Fitting a minibinder to a nicotinate-nucleotide adenylyltransferase

A surface that mixes charged, polar and hydrophobic groups poses a chemical problem. Covering its hydrophobic parts releases water favourably, but every polar group buried alongside them needs a new partner. The site considered here, formed largely by β-strands of nicotinate-nucleotide adenylyltransferase from Mariniflexile, is such a surface.

The target sequence is: MKNLVFGLIVFGFATQGFTQEIALAEVELVANHNYLNVINTESVALPVKKLENEVLKYNIKDSGFEYERGETYQVTFSLPEGKIIAAYNDEGTLLSTEEKYKNVKLPSKVIYGILEKYPNWAIINNTYYVNYHNEKGVTKRLYKIRLVNDEKSLAIKADEKGNFI

The 71-residue starting binder is: QLIVEPDPPLPSFAGVRSEAELEELFRKYLRAMREFARERGLEAPFDEDDEDDVEPSFDNFYAMYEAYLNQ

Modelled complex:
């Protein structure tokens, strides 16, 4: 499992002049670099940040689970608020994620958008969805929000910037 | 209370040669996931009538198939 060790070496800390190790680390860091770039948002609820970081840290080769070579493996990361189903190949490359969270804190921009467009409606609950693919990037990122007005209920979709979809 | 666990194994992609066959395998897999949860007394993994709630999405299932093809 020689590549696993180098896959865990994080390039980006300032180090002294040992540049040859940097080249090896760069190759292995590229495998999950795209996911790191799409999950680093400051407005995300804490359970979302927690689980996304666990996906980044996970090493299928050190997990103690029995895996067949050449296969794709799914791992579920769960908290009471939600979960991520992540798919890895046998080299540890993150291929895709499916995230679902119930009743997480809505971004302020989403709340303000709802107050503006639906001023007589109350927010009942929400479900937050994020889908990621290693070659396409984020393919879904939305809040599905249930609103109620005395006699009616409505489900709406919004992105994290408060745009309705 | 973080829980990390492997999901049920993906179905074998061996012998799948068309998108139509992959779609059939996908639906079979979704049914298997729901049955897996039901057998264990767990909450249903998704609302089958809500296309945004279905896990995995077909796009991500297709990505796993592509990874299988590329080994």
């Amino acid at each position: 499992m020689k590549n696993l060790v180098f896959g865990l070496i994080v390039f980006g800390f300032a180090t002294q002049g040992f540049t040859q190790e940097i080249a090896l680390a760069e190759v292995e860091l590229v495998a999950n670099h795209n996911y790191l770039n799409v999950i680093n948002t400051e407005s995300v609820a804490l359970p979302v940040k927690k689980l996304e970081n666990e996906v980044l840290k996970y090493n299928i080769k050190d997990s103690g689970f029995e895996y067949e070579r050449g296969e794709t493996y799914q791992v579920t990361f769960s908290l009471p608020e939600g979960k991520i189903i992540a798919a890895y190949n046998d080299e540890g490359t993150l291929l895709s994620t499916e995230e679902k969270y119930k009743n997480v804190k809505l971004p302020s921009k989403v709340i303000y958008g709802i107050l503006e467009k639906y001023p007589n409606w109350a927010i009942i609950n929400n479900t937050y969805y994020v889908n990621y693919h290693n070659e396409k990037g984020v393919t879904k990122r939305l809040y599905k929000i249930r609103l109620v007005n005395d006699e009616k209920s409505l489900a709406i979709k919004a992105d994290e910037k408060g745009n309705f979809i | 209370q973080l829980i990390v666990e492997p999901d049920p194994p993906l179905p074998s992609f061996a012998g799948v040669r068309s998108e139509a066959e992959l779609e059939e395998l996908f639906r079979k897999y979704l049914r298997a996931m729901r049955e897996f949860a039901r057998e264990r007394g767990l909450e249903a993994p998704f609302d089958e009538d809500d296309e945004d709630d279905v896990e995995p999405s077909f796009d991500n299932f297709y990505a796993m198939y592509e990874a299988y093809l590329n080994q």

All structures and effects on binding described here come from computation, not from laboratory measurement. Each trial mutates the best design so far, called the reference, and is compared with it. Mutations always refer to the binder. The first reference is the starting design, which has no reliably modelled position on the target.

Trial 1 combines L2→I + Y29→I + S57→P, in the N-terminal loop, first helix and second helix respectively. None of the old residues has an assignable contact. Following these mutations, the binder is predicted to bind more weakly. Its placement remains uncertain, so contacts offer no explanation, although proline generally disturbs a helix.

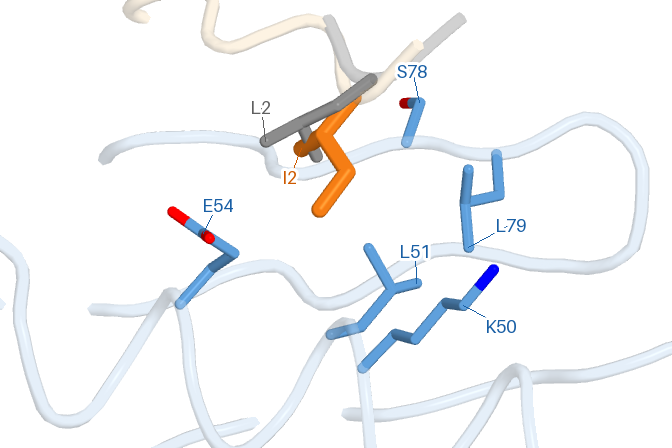
L2→I near target L51, E54 and L79, with the old side chain in gray, the new one in orange and target residues in blue. Throughout, dashed lines are the polar contacts of just the one model drawn; a bond that most other predictions lack is treated as absent in the text.

Trial 2 makes L2→Y + P6→L + P56→K, removing prolines from the strand and second helix, again with no known contacts to lose. Under this variant, interaction with the target is predicted to be disfavoured. No dependable binding mode emerges to show why.

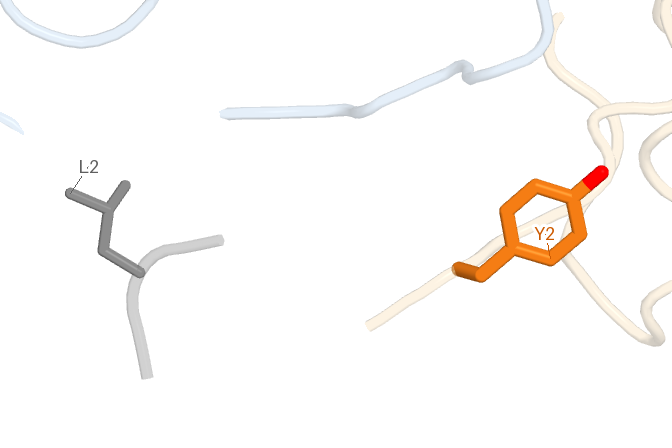
L2→Y, with the old binder laid onto the new pose and no target residue close enough to draw.

Trial 3 tests I3→M + D50→M + P56→K, at still unplaced positions in the strand, the loop between the helices and the second helix. The variant is expected to associate less readily than the reference. It too lacks a settled position, and the cause is unclear.

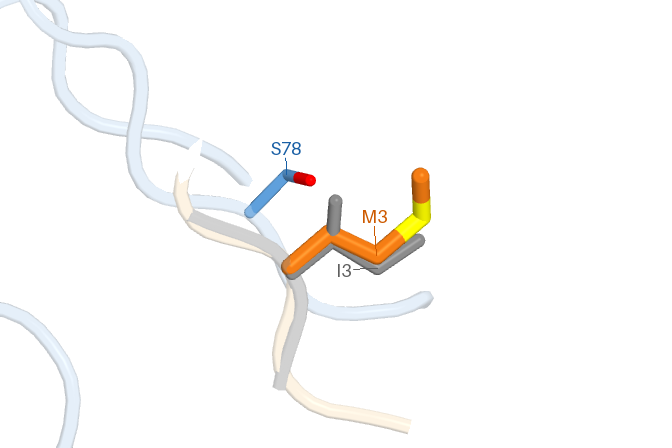
I3→M beside target S78.

Trial 4 introduces M33→F + D50→R + A63→M, enlarging a side chain in each helix and reversing a loop charge. The old residues have no established partners. Following these changes, predicted binding is weaker. The added bulk yields no defined interface, and the starting design remains the reference.

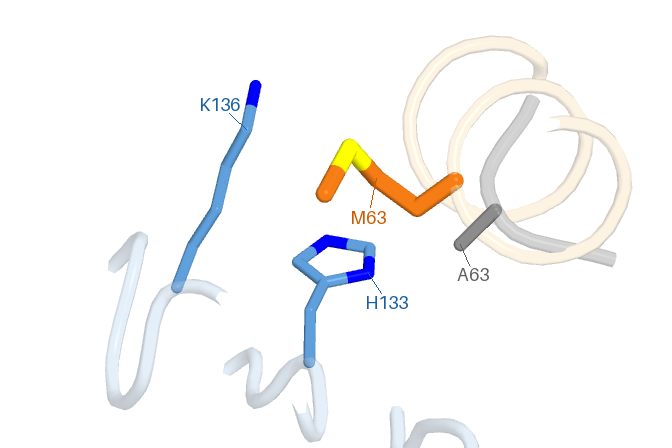
A63→M near target H133 and K136.

Trial 5 makes D7→L + Y29→D + M33→R, just beyond the strand and in the first helix, likewise at positions without known partners. Under this variant, the modelled interaction is strongly favoured, and all three mutations are carried forward. A defined complex appears. Binder L7 forms a backbone-to-backbone hydrogen bond with target Q74 and lies against Q74 and I85. Binder R33 also hydrogen-bonds to Q74, while D29 has no consistent contact. Leucine is plausibly easier than aspartate to bury beside I85, but the gain belongs to the combination.

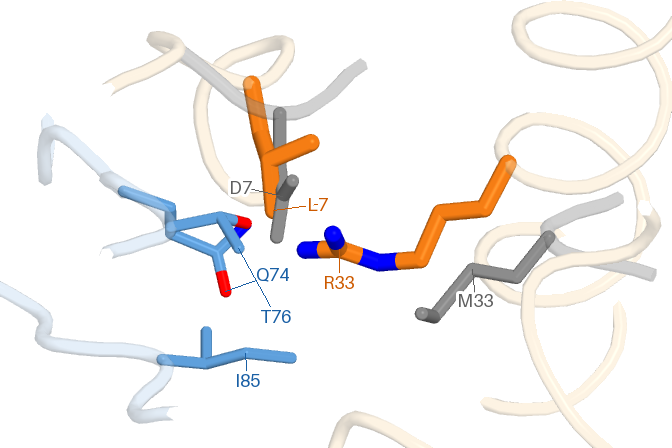
D7→L and M33→R with target Q74, T76 and I85.

Trial 6 tests E5→S + P6→S + L10→N. In the reference, E5 pairs its backbone with target T76, P6 rests on target F65, and L10 pairs with target T72 while touching T72 and Q74. The variant is expected to associate far less readily. The defined complex is lost. Serine and asparagine can still make backbone bonds, so reduced nonpolar contact and the loss of proline's rigidity are likelier causes.

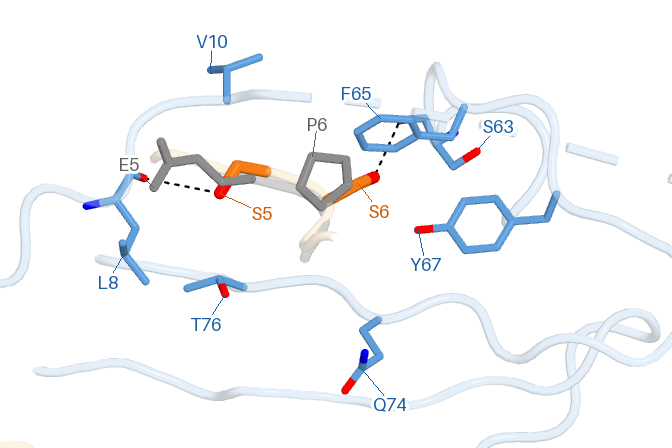
P6→S and E5→S near target S63, F65, Q74 and T76.

Trial 7 combines P45→I + V54→I + M64→Q. Loop residue P45 grazes target K83. In the second helix, V54 grazes target E98, and M64 lies against target T72 and L95. Following these mutations, the binder is predicted to bind much more weakly. It no longer docks reliably. Lost contact with L95 or an altered binder shape could be responsible, but the effects cannot be separated.

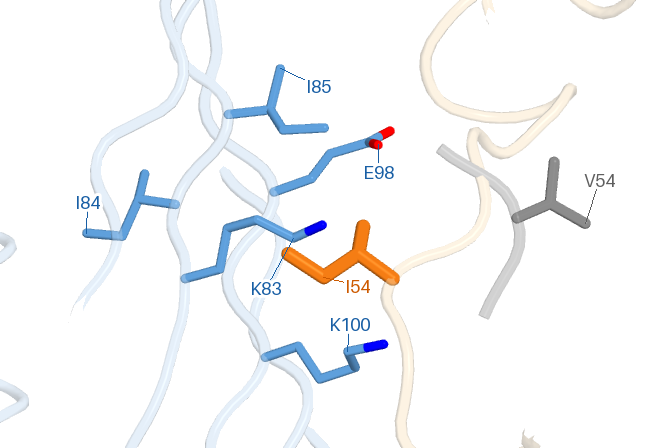
V54→I, laid onto the earlier design's pose, near target K83, I85, E98 and K100.

Trial 8 makes L2→F + I3→L + L7→R. Binder L2 touches target E54, I3 pairs its backbone with target S78, and L7 sits against target Q74 and I85. Under this variant, interaction is predicted to be strongly disfavoured. The placement again becomes uncertain. Arginine returns a charge to position 7, which may suit the neighbourhood of I85 poorly, and leucine favours a strand less than isoleucine does.

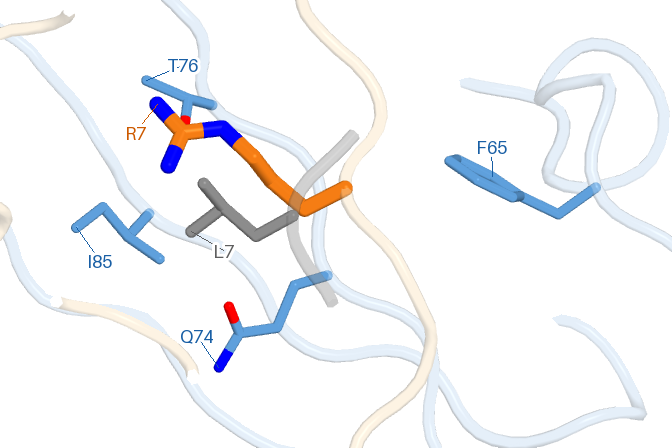
L7→R among target F65, Q74, T76 and I85.

Trial 9 is the single mutation V4→G, at a strand residue that nestles against target Y58 and F77. The variant is expected to associate far less readily than the reference. No reliable complex survives. Glycine removes the side chain that covers these aromatic rings and makes the backbone more flexible, so both packing and strand pairing probably suffer.

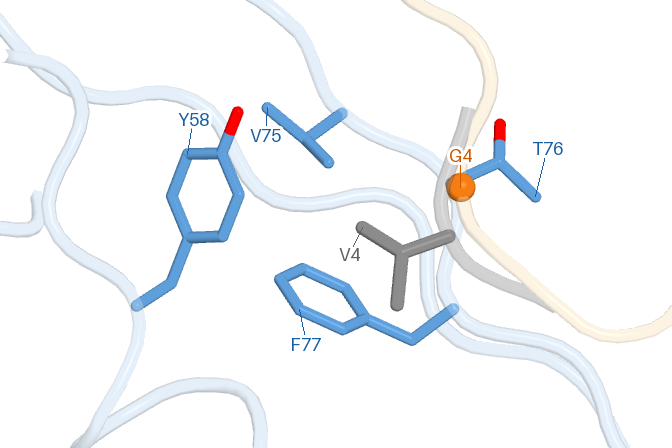
V4→G, laid onto the earlier design's pose, beside target Y58 and F77.

Trial 10 tests L2→I + V4→I + P9→E. The old residues contact target E54, the Y58 and F77 pair, and E71, respectively. Following these changes, computed binding is much weaker. The binder again has no settled position. Glutamate at position 9 may repel target E71, and the space at position 4 may fit valine too closely to admit isoleucine, though neither idea is tested alone.

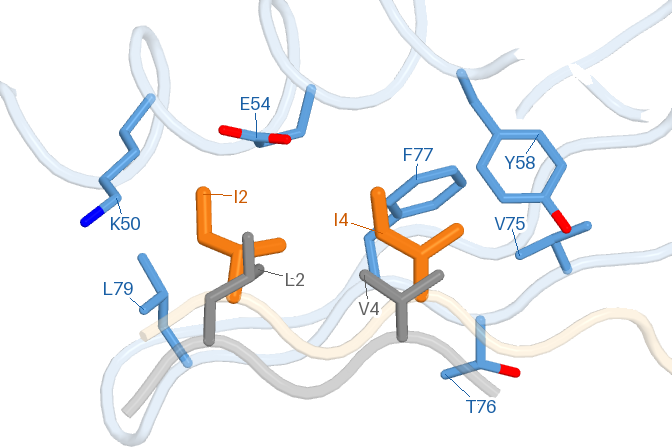
L2→I and V4→I, laid onto the earlier design's pose, near target E54, Y58, F77 and L79.

Trial 11 makes N60→S in the second helix, where the asparagine hydrogen-bonds to target S96 and lies against target E98. Under this variant, interaction is predicted to be disfavoured. Serine hydrogen-bonds to E98 instead. Elsewhere, binder P6 gains contact with target S63, and binder D52 forms a salt bridge with target K144, without making up the difference. The longer amide probably spans this polar patch better than a short hydroxyl.

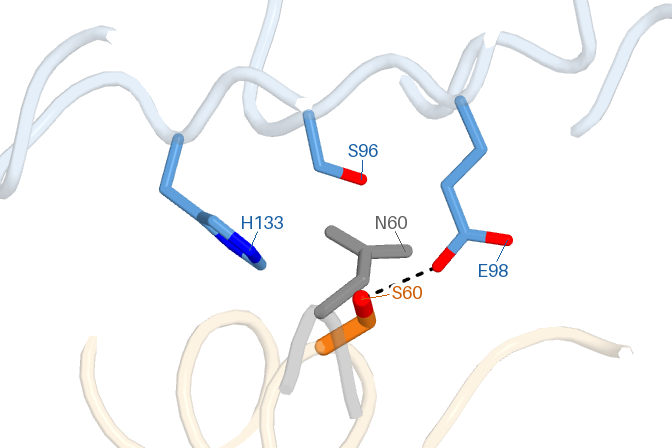
N60→S with target S96, E98 and H133.

Trial 12 makes D53→I, also in the second helix. The aspartate touches target K100 and forms a salt bridge with it. The variant is expected to associate far more readily, and it becomes the reference. Isoleucine now rests on target Y129. In the binder's loop, P45 gains a backbone hydrogen bond to target K83 and contact with I85, and F46 meets K83. Binder L10 loses contact with target Q74, and S57 loses a backbone bond to target E98. An exposed salt bridge often contributes little because water competes for both charges, so covering the tyrosine ring and reseating the loop are plausibly worth more.

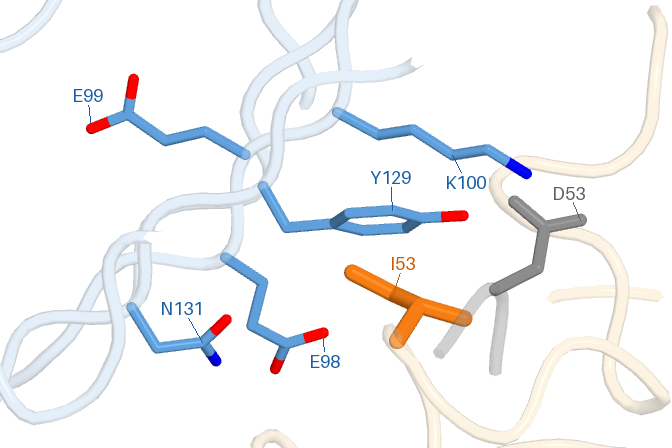
D53→I near target E98, K100 and Y129.

Trial 13 combines E5→W + F46→Y + A63→Y. Binder E5 pairs with target T76, F46 lies among target K83, I85, E98 and K100, and A63 touches target H133 and K136. Following these mutations, the binder is predicted to bind much more weakly. W5 keeps the backbone pairing, and Y63 keeps its neighbours while adding hydrogen bonds to target N134 and E135. However, the binder shifts, Y46 has no lasting contact, and binder P8 and D29 lose hydrogen bonds to target Q74. The larger side chains may displace the binder from its better seating.

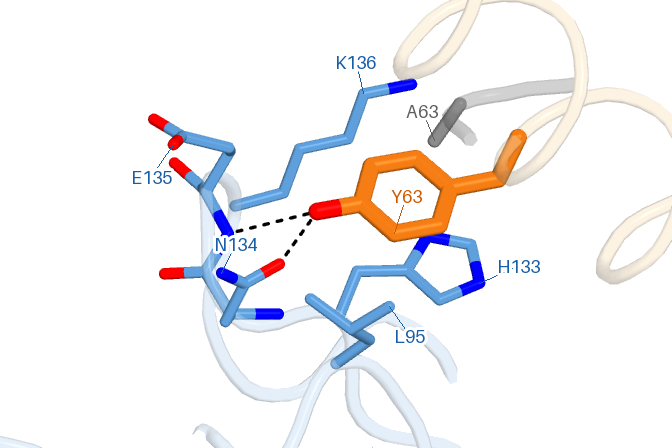
A63→Y with target H133, N134, E135 and K136.

Trial 14 tests L2→F + F46→Q + M64→I. Binder L2 touches target E54, F46 occupies its patch around target I85, and M64 touches target L95. Under this variant, the modelled interaction is strongly disfavoured. F2 extends to target L51, F77 and L79, and I64 still meets L95, but Q46 makes no steady contact. The P8 and D29 bonds to target Q74 disappear again. Extra packing at the terminus apparently cannot offset these losses.

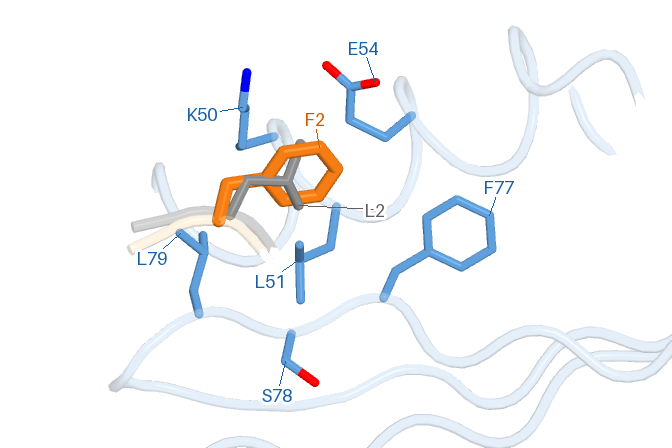
L2→F among target L51, E54, F77 and L79.

Trial 15 makes L2→F + F46→L + I53→L. Positions 2 and 46 start with the same contacts as before, and I53 rests on target Y129. The variant is expected to associate far less readily than the reference. F2 again broadens its contacts, but L46 disengages, and L53 leaves Y129 and only brushes target K100. Hydrophobicity alone therefore seems insufficient. Tyrosine, glutamine and leucine all fail to reproduce the contacts of F46, suggesting a need for its unsubstituted ring, although each comes with other mutations.

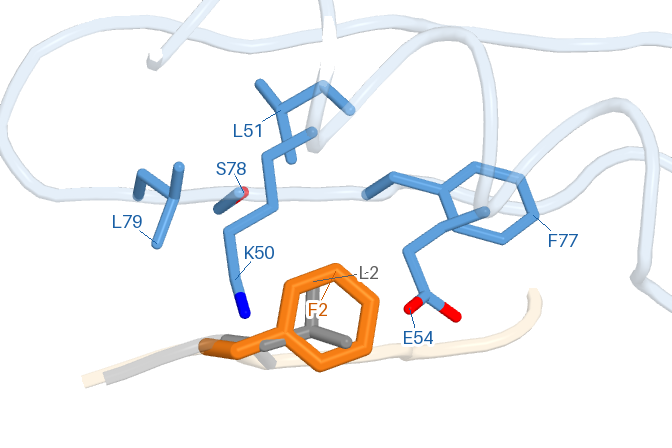
L2→F near target K50, L51, E54, F77 and L79.

Trial 16 introduces E5→H + P56→H + M64→H. Binder E5 pairs with target T76, P56 touches target N131 and K140, and M64 touches target L95. Following these mutations, the binder is predicted to bind more strongly, and all three are retained. Each histidine preserves the old contacts. H5 also leans on T76, H56 reaches target Y129 and makes a backbone hydrogen bond to N131, and H64 touches target H133 and hydrogen-bonds to it and S96. Binder D50 and D52 lose salt bridges to target K144 and K140, respectively. A ring that both packs and hydrogen-bonds probably suits these mixed surfaces, though no single histidine can be credited.

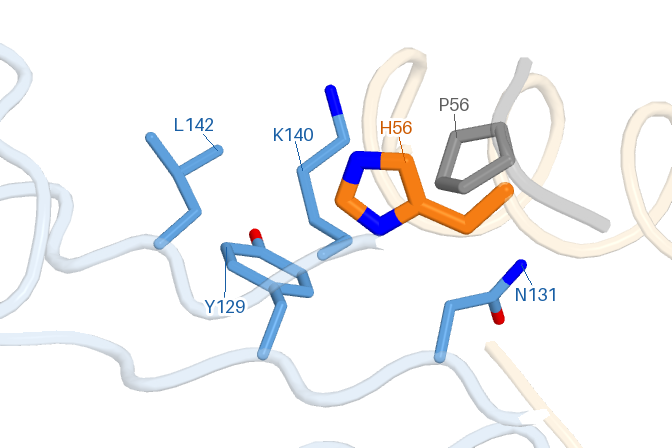
P56→H with target Y129, N131, K140 and L142.

Trial 17 combines Q1→I + L7→S + A44→Q. Binder Q1 skims target S78, L79 and P80, L7 pairs with target Q74 and touches I85, and A44 makes a backbone hydrogen bond to target K83. Under this variant, interaction is predicted to be disfavoured. Contacts at positions 1 and 44 are unchanged. S7 keeps Q74 and gains a hydrogen bond to target T76, but leaves I85, as does binder R33. Binder D29 and F36 also lose target Q74 and F65, respectively. Leucine may therefore help seat the first helix as well as cover I85.

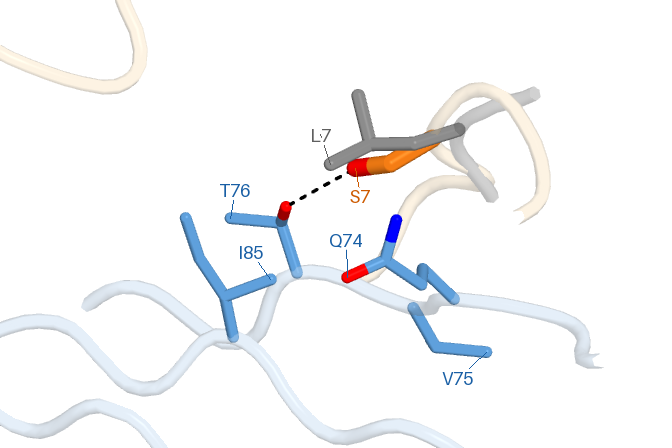
L7→S near target Q74, T76 and I85.

The best design overall is that of trial 16, which carries E5→H + D7→L + Y29→D + M33→R + D53→I + P56→H + M64→H. It has a confidently modelled interface and is predicted to bind far better than the starting design.

Its sequence is: QLIVHPLPPLPSFAGVRSEAELEELFRKDLRARREFARERGLEAPFDEDDEDIVEHSFDNFYAHYEAYLNQ

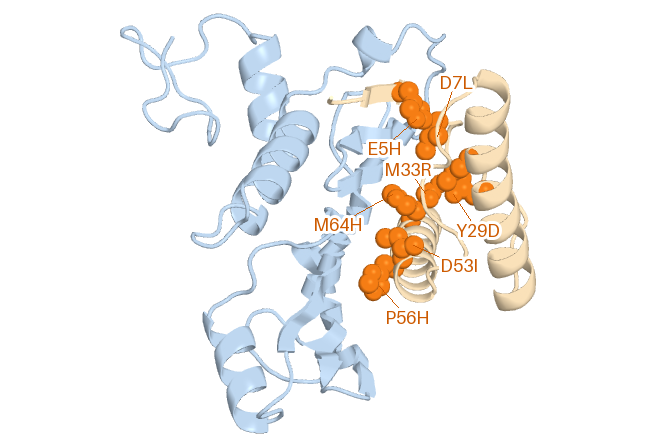
The whole final complex, with the target in pale blue, the binder in pale orange and side chains that differ from the start as orange spheres.

For this target, the predictions favour a binder whose N-terminal segment pairs its backbone with target S78, T76, Q74 and T72. That segment is best served by valine at position 4 against target Y58 and F77, and leucine at 7 beside target I85. Binder D29 and R33 add hydrogen bonds to target Q74. The central loop favours phenylalanine at 46, among target K83, I85, E98 and K100. The second helix favours isoleucine at 53 against target Y129, asparagine at 60 near target S96, and histidines at 56 and 64 that combine packing with hydrogen bonding. Acidic binder residues 43, 50, 52 and 66 meet the surrounding target lysines.

The predictions argue most directly against glycine at 4, serine at 60 and aspartate at 53, each compared through a single mutation. Less directly, they discourage charged or small polar residues at 7, any of the tested replacements for F46, and added bulk that wins local contacts while unseating the rest of the binder.